# Minibinder variants against a cyanobacterial Tol system protein

The binder covers a surface made mostly of loops, with a few strand residues, on the periplasmic component of the Tol biopolymer transport system from Cyanobacteriota. The site offers a hydrophobic patch, a nearby lysine and exposed backbone for hydrogen bonding. All structures and binding effects here come from computed models of the complex, not from measurements.

Target sequence: MRYSYLGLAIALFFTPLINACNSVTVNRGPGLLNSRYNDHDPVLSGDGKLVAFVSNRDGKSRIYIYSLEQKTLINLPGLDSASAIAQNPSLSYTGRYIAYISSLSGRPDLILYDRATGRSEFLTRGYRSWLRNPHISPDGRYIVFETSRRGQWDLEVLDRGPFVELDFPDGVPIANP

Starting design, a 78-residue minibinder: EEGVEFFVLFSSDDVATVVIRLPNGYPAMLRIELGDGEDIPDVLQPFVGVSEARADRIIQEAIEVAREARAERRAAQQ

Folding the sequences together gives this model.
């Protein structure tokens, strides 16, 4: 049986080493990135606050988001589909939009989840080819993905259109030291 | 390195992803194969706003963090 307080005792032993001048820190938040489960396909939001990943810790491959600031998993209402297998998440700048591949009955679909509304949208309904590795633009408007529809892997770009609610304002300066 | 935080997740016992939070708010991310010889980092998200020398030091710290996290993971898999 594992005890939280035994882990705390180990952490106290670690803490003097960390504080004693090595620059190595192991961060263990509740609900946890460093777990005994295998976690795949990690990606960051553009603002550096969120990590999305795939884990089968609930029995099926599902998307999880971990907040680096809050050090906990984020609730994703309306994302879960008990019958689908999720993979290849990609996040817009603040992580408002999650693009990912959902496979139901072996057929991949490109899905967009909007955290602001809690709703998912199938972006490739009727598409008959293999899809993988979606990447959403920081503003959430464009998604590039790989497809095998001509018997080889090619890139395609999906434009969600000019009326998409953008995830962040244009022209944000990049600080350069 | 001052103000740097490391977060680790594993896709297997020997493959880690290290998310690196910098004080400037621009994170980096490495994939590290922890092998029987060299630990091999691959940059998934490049460093922004840090010198090459500081980035190299942070990468070495990330490798050390990944090794320590692997030891903790192995202990937790009893």
């Amino acid at each position: 049986m594992r005890y939280s307080y035994l882990g705390l005792a180990i952490a106290l032993f670690f803490t003097p080493l960390i504080n004693a001048c090595n620059s190595v820190t192991v961060n263990r938040g509740p609900g946890l990135l460093n777990s005994r489960y295998n976690d795949h396909d990690p990606v960051l939001s553009g603002d550096g606050k969120l990590v999305a990943f795939v884990s089968n810790r609930d029995g099926k491959s599902r998307i999880y988001i971990y907040s680096l600031e809050q050090k906990t998993l984020i609730n994703l209402p309306g994302l879960d589909s008990a019958s689908a297998i999720a993979q290849n998440p990609s996040l817009s700048y603040t992580g408002r939009y999650i693009a990912y591949i959902s496979s139901l009955s072996g057929r991949p679909d490109l899905i967009l989840y909007d955290r602001a509304t809690g709703r998912s949208e199938f972006l490739t309904r009727g598409y008959r080819s293999w899809l993988r590795n979606p990447h959403i633009s920081p503003d959430g408007r464009y998604i590039v993905f790989e497809t095998s529809r001509r018997g080889q892997w090619d890139l395609e770009v999906l434009d969600r259109g000019p009326f998409v609610e953008l995830d962040f304002p244009d022209g944000v300066p990049i600080a350069n030291p | 390195e001052e103000g740097v935080e490391f977060f680790v997740l594993f896709s297997s016992d020997d493959v880690a992803t290290v998310v690196i939070r910098l004080p400037n708010g621009y994170p980096a991310m490495l994939r590290i194969e922890l092998g029987d010889g060299e630990d091999i980092p691959d940059v998934l998200q490049p460093f922004v706003g840090v010198s090459e020398a500081r980035a190299d030091r942070i990468i070495q710290e990330a490798i050390e963090v990944a090794r320590e996290a692997r030891a903790e993971r192995r202990a937790a898999q009893q």

Each candidate carries one edit and is compared with the parent, the best design up to that point.

1. S11D changes a serine in the binder's first strand that only grazes target N38, D39 and H40. The candidate ranks far lower and is dropped. No reliable binding pose emerges, possibly because the new carboxylate is repelled by target D39.

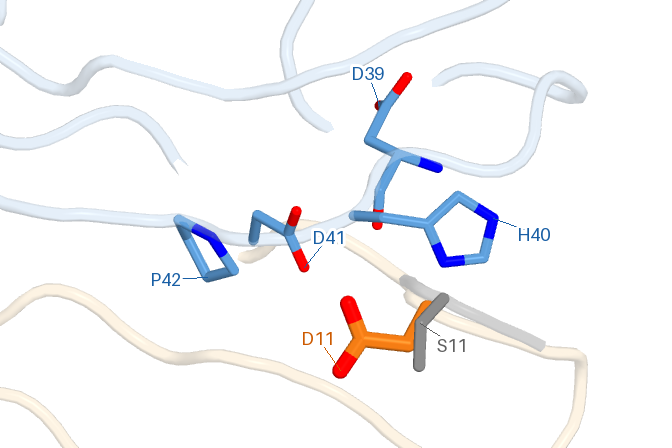
S11D laid onto the parent's pose near target D39, H40, D41 and P42, with the old side chain gray, the new one orange and target residues blue. Throughout, dashed lines are the polar contacts of just the one model drawn; only those that persist from model to model count as bonds in the text.

2. E1D shortens the binder's first residue, which has no consistent contact with the target. Predicted binding is much stronger, and this candidate becomes the parent. D1 finds no lasting partner either, although the binder shifts on the target. The contacts do not explain the gain.

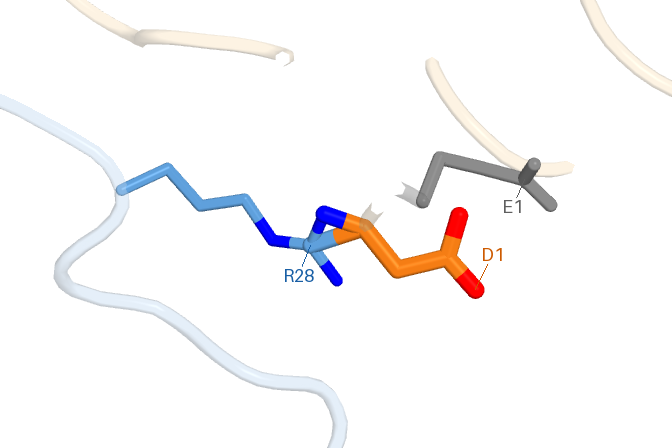
E1D near target R28, with the earlier binder laid onto the new pose.

3. E72L puts leucine in place of a glutamate on the binder's helix that brushes target L32. The edit is predicted to be strongly deleterious, so E72 stays. L72 only skims target V26, which suggests that it adds hydrophobic surface where little can be buried.

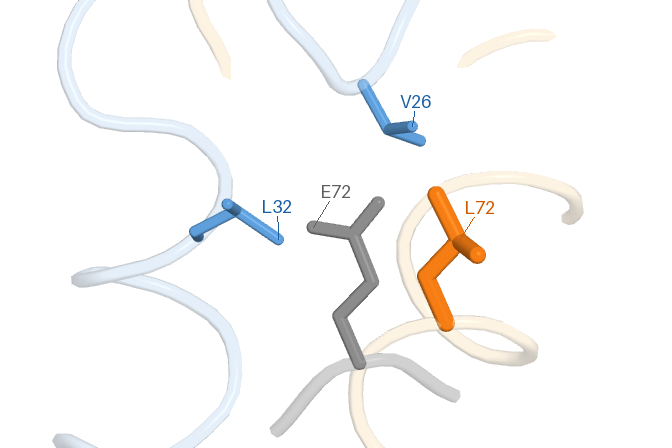
E72L with target V26 and L32.

4. A69K replaces a helix alanine that rests against target L32. It is predicted to destabilize the complex considerably and is not kept. K69 lies against target V26 in an altered pose. A long, charged side chain may not fit where the methyl group sits.

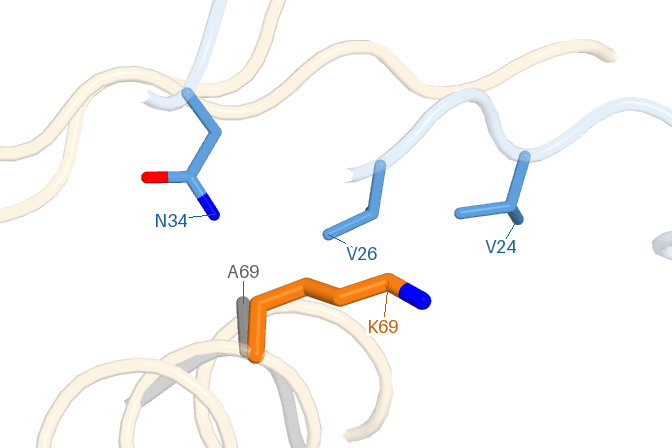
A69K near target V24, V26 and N34, with the earlier binder laid onto the new pose.

5. V19I adds one carbon to a second-strand residue that packs against target V51 and L68. The candidate ranks higher and takes over as parent. The pose adjusts, with I19 meeting target L44 and V51. Isoleucine probably fills this hydrophobic patch better while keeping the β-branching that suits a strand.

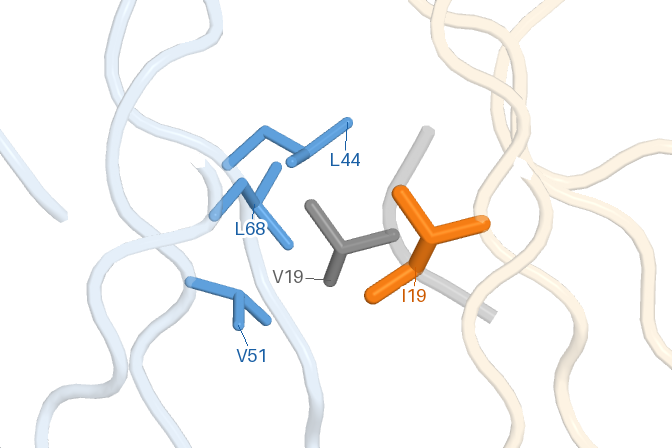
V19I among target L44, V51 and L68.

6. E5K reverses the charge of a first-strand residue that forms a salt bridge with target K71. Predicted binding is much weaker, and the parent stands. The model cannot place this binder with confidence, plausibly because an attractive pair has become two repelling lysines.

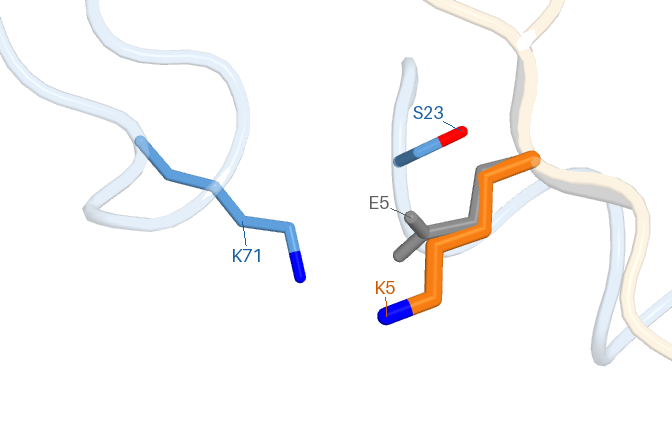
E5K laid onto the parent's pose beside target S23 and K71.

7. F7Y adds a hydroxyl to a first-strand ring that contacts target L33, Y66, L68 and K71. The edit is predicted to be neutral, and F7 is retained. In a shifted pose, Y7 keeps only target Y66 and L68. Binder R21 trades its salt bridge with target E69 for a hydrogen bond to the target L68 backbone, and approaches the like charge of target K71. Binder Y26 gains contact with target L44. These gains and losses may roughly cancel.

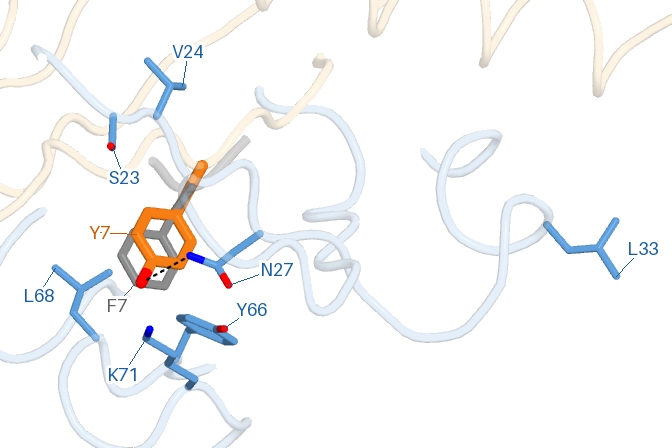
F7Y with target residues including L33, Y66, L68 and K71.

8. I19Y places an aromatic ring where the binder's isoleucine meets target L44 and V51. This is predicted to be very harmful, and I19 remains. The candidate has no dependable pose, likely because tyrosine is too bulky for the space between strand and target.

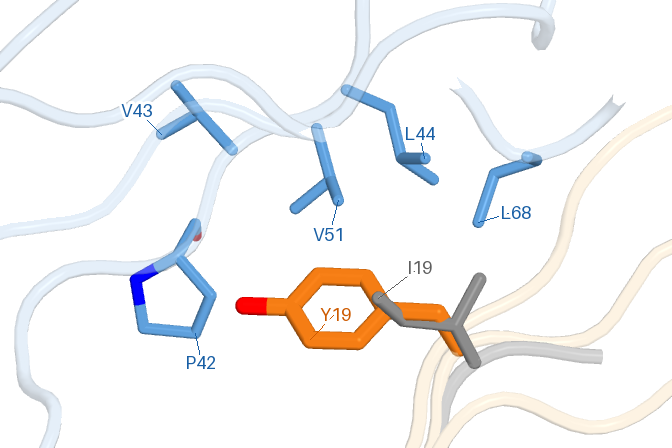
I19Y laid onto the parent's pose among target P42, V43, L44, V51 and L68.

9. E72K reverses the charge of the helix glutamate, which in this parent lightly touches target N34. The edit is predicted to stabilize the complex and is carried forward. K72 has no persistent target contact, but the pose moves. Binder R21 now hydrogen-bonds to the backbone of target L68, while binder Y26 bonds to that of target S45 and packs against target G46. The benefit may therefore be indirect, with lysine suiting an exposed position better than leucine does.

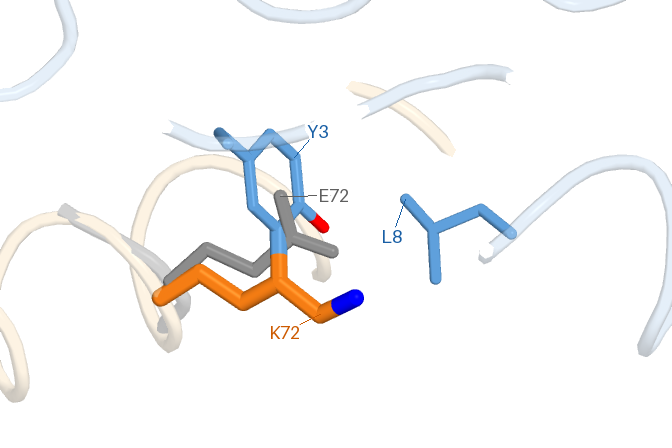
E72K with target Y3 and L8, the earlier binder laid onto the new pose.

10. D39T removes a charge from a binder loop position with no regular target contact. Predicted binding is essentially unchanged, and the parent is kept. T39 also stays clear of the target, which probably explains the lack of effect.

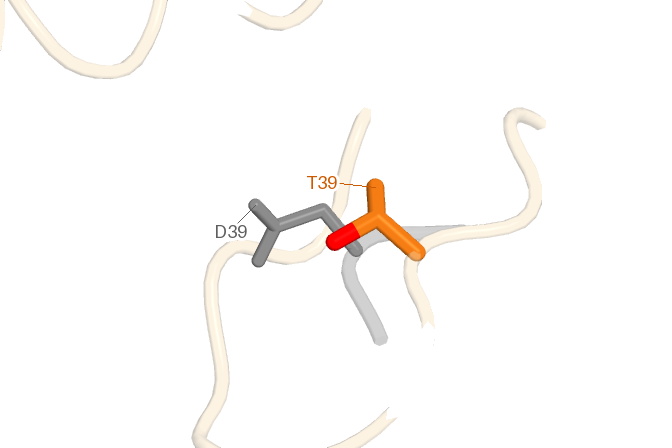
D39T on the binder, with no target residue near enough to draw.

11. F6I alters a first-strand residue that leans on target V26 and shares a backbone hydrogen bond with target N27. The candidate ranks about level with the parent and is not adopted. I6 contacts target V24 and pairs with the backbone of target T25 and N27. Main-chain pairing seems to matter more here than the shape of the hydrophobic side chain.

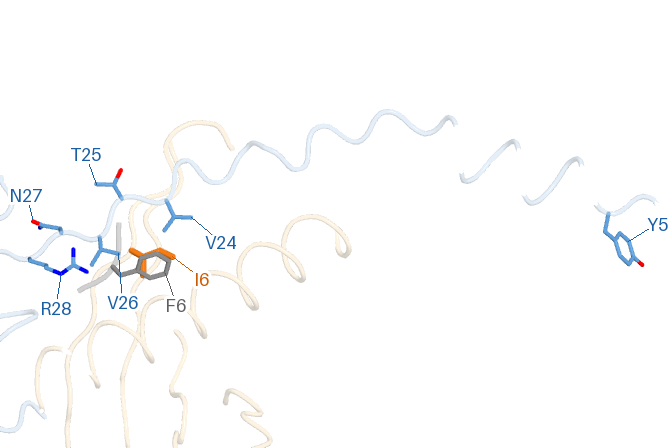
F6I alongside target V24, T25, V26, N27 and R28.

12. P27N replaces a binder loop proline nestled against target L44 and G48. The candidate ranks far below the parent and is set aside. N27 of the binder still touches target L44 and hydrogen-bonds to the target G48 backbone. However, binder I19 loses target L68, binder R21 loses its packing with target E69, and binder Y26 loses its bond to target S45. Proline's rigidity may hold the loop in a shape that supports those contacts.

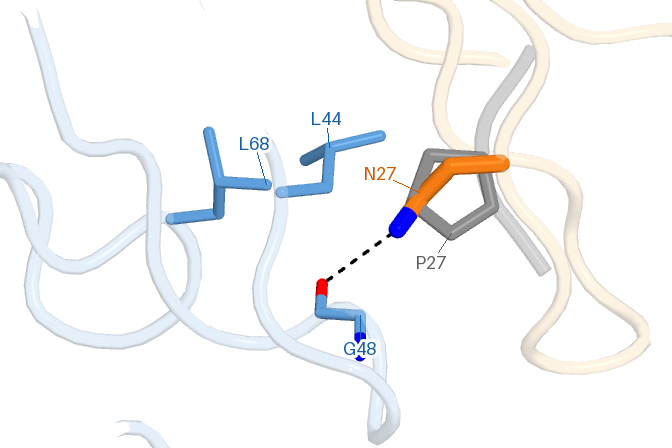
P27N with target L44, G48 and L68.

13. M29S shortens a third-strand methionine that lies against target P42. A large destabilization of the complex is predicted, so M29 stays. No convincing pose is found. Serine is presumably too short and polar to cover the proline ring.

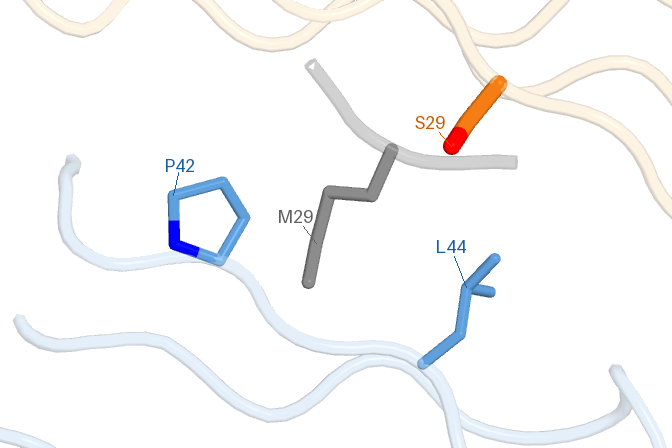
M29S near target P42 and L44.

14. I19T puts threonine at the binder position that now contacts target V51 and L68. The edit is predicted to be highly deleterious and is discarded. The binder's placement becomes uncertain. Threonine has nearly the shape of the original valine, so the likely problem is a hydroxyl buried in a nonpolar patch.

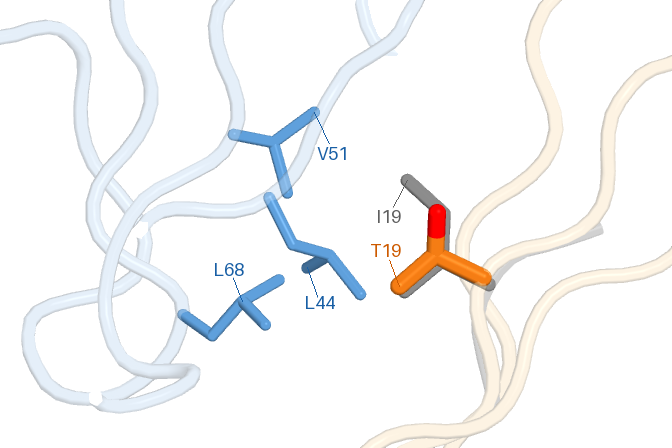
I19T laid onto the parent's pose among target L44, V51 and L68.

15. Q45I swaps a fourth-strand glutamine that touches target L44 for isoleucine. The edit is predicted to be harmless but brings no gain, and Q45 is kept. I45 still contacts target L44, while binder L9 loses its packing with target P42. Either side chain appears able to cover this leucine.

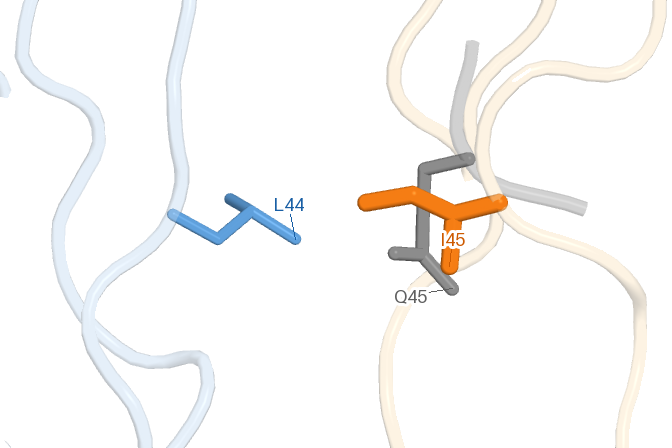
Q45I beside target L44.

The best design is candidate 9, which combines E1D, V19I and E72K and ranks far higher than the start.

Final sequence: DEGVEFFVLFSSDDVATVIIRLPNGYPAMLRIELGDGEDIPDVLQPFVGVSEARADRIIQEAIEVAREARAKRRAAQQ

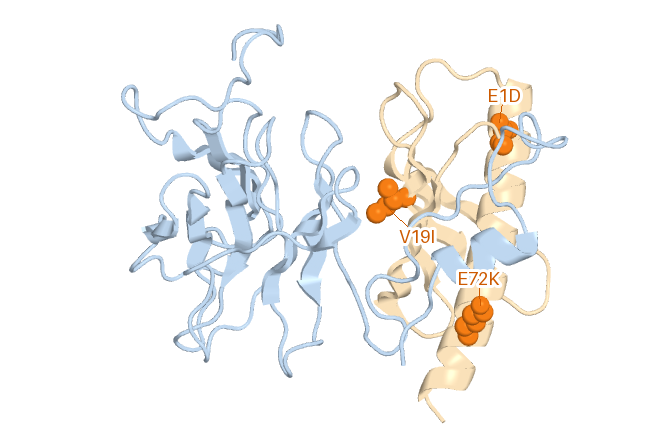
The final complex, with the target pale blue, the binder pale orange and the side chains changed by E1D, V19I and E72K as orange spheres.

The predictions favor a binder that lays hydrophobic side chains over target P42, L44, V51 and L68. Binder position 19 needs a medium-sized nonpolar residue, with isoleucine ahead of valine. Position 29 favors methionine against target P42, position 27 favors proline against target L44 and G48, and position 5 favors an acid facing target K71. Position 7 accepts phenylalanine or tyrosine against target Y66 and L68, and positions 6 and 45 tolerate isoleucine.

Hydrogen bonds to the target's backbone complete the modelled interface. Binder F6 and F10 pair with target N27 and D39, and binder R21, Y26 and R73 add further bonds, although of these only position 6 is tested. Away from direct contact, the predictions prefer binder D1 and K72 for reasons that remain uncertain.

In the binder, they disfavor an acid at 11 near target D39, lysine at 5 or 69, a bulky or polar residue at 19, asparagine at 27, serine at 29 and leucine at 72.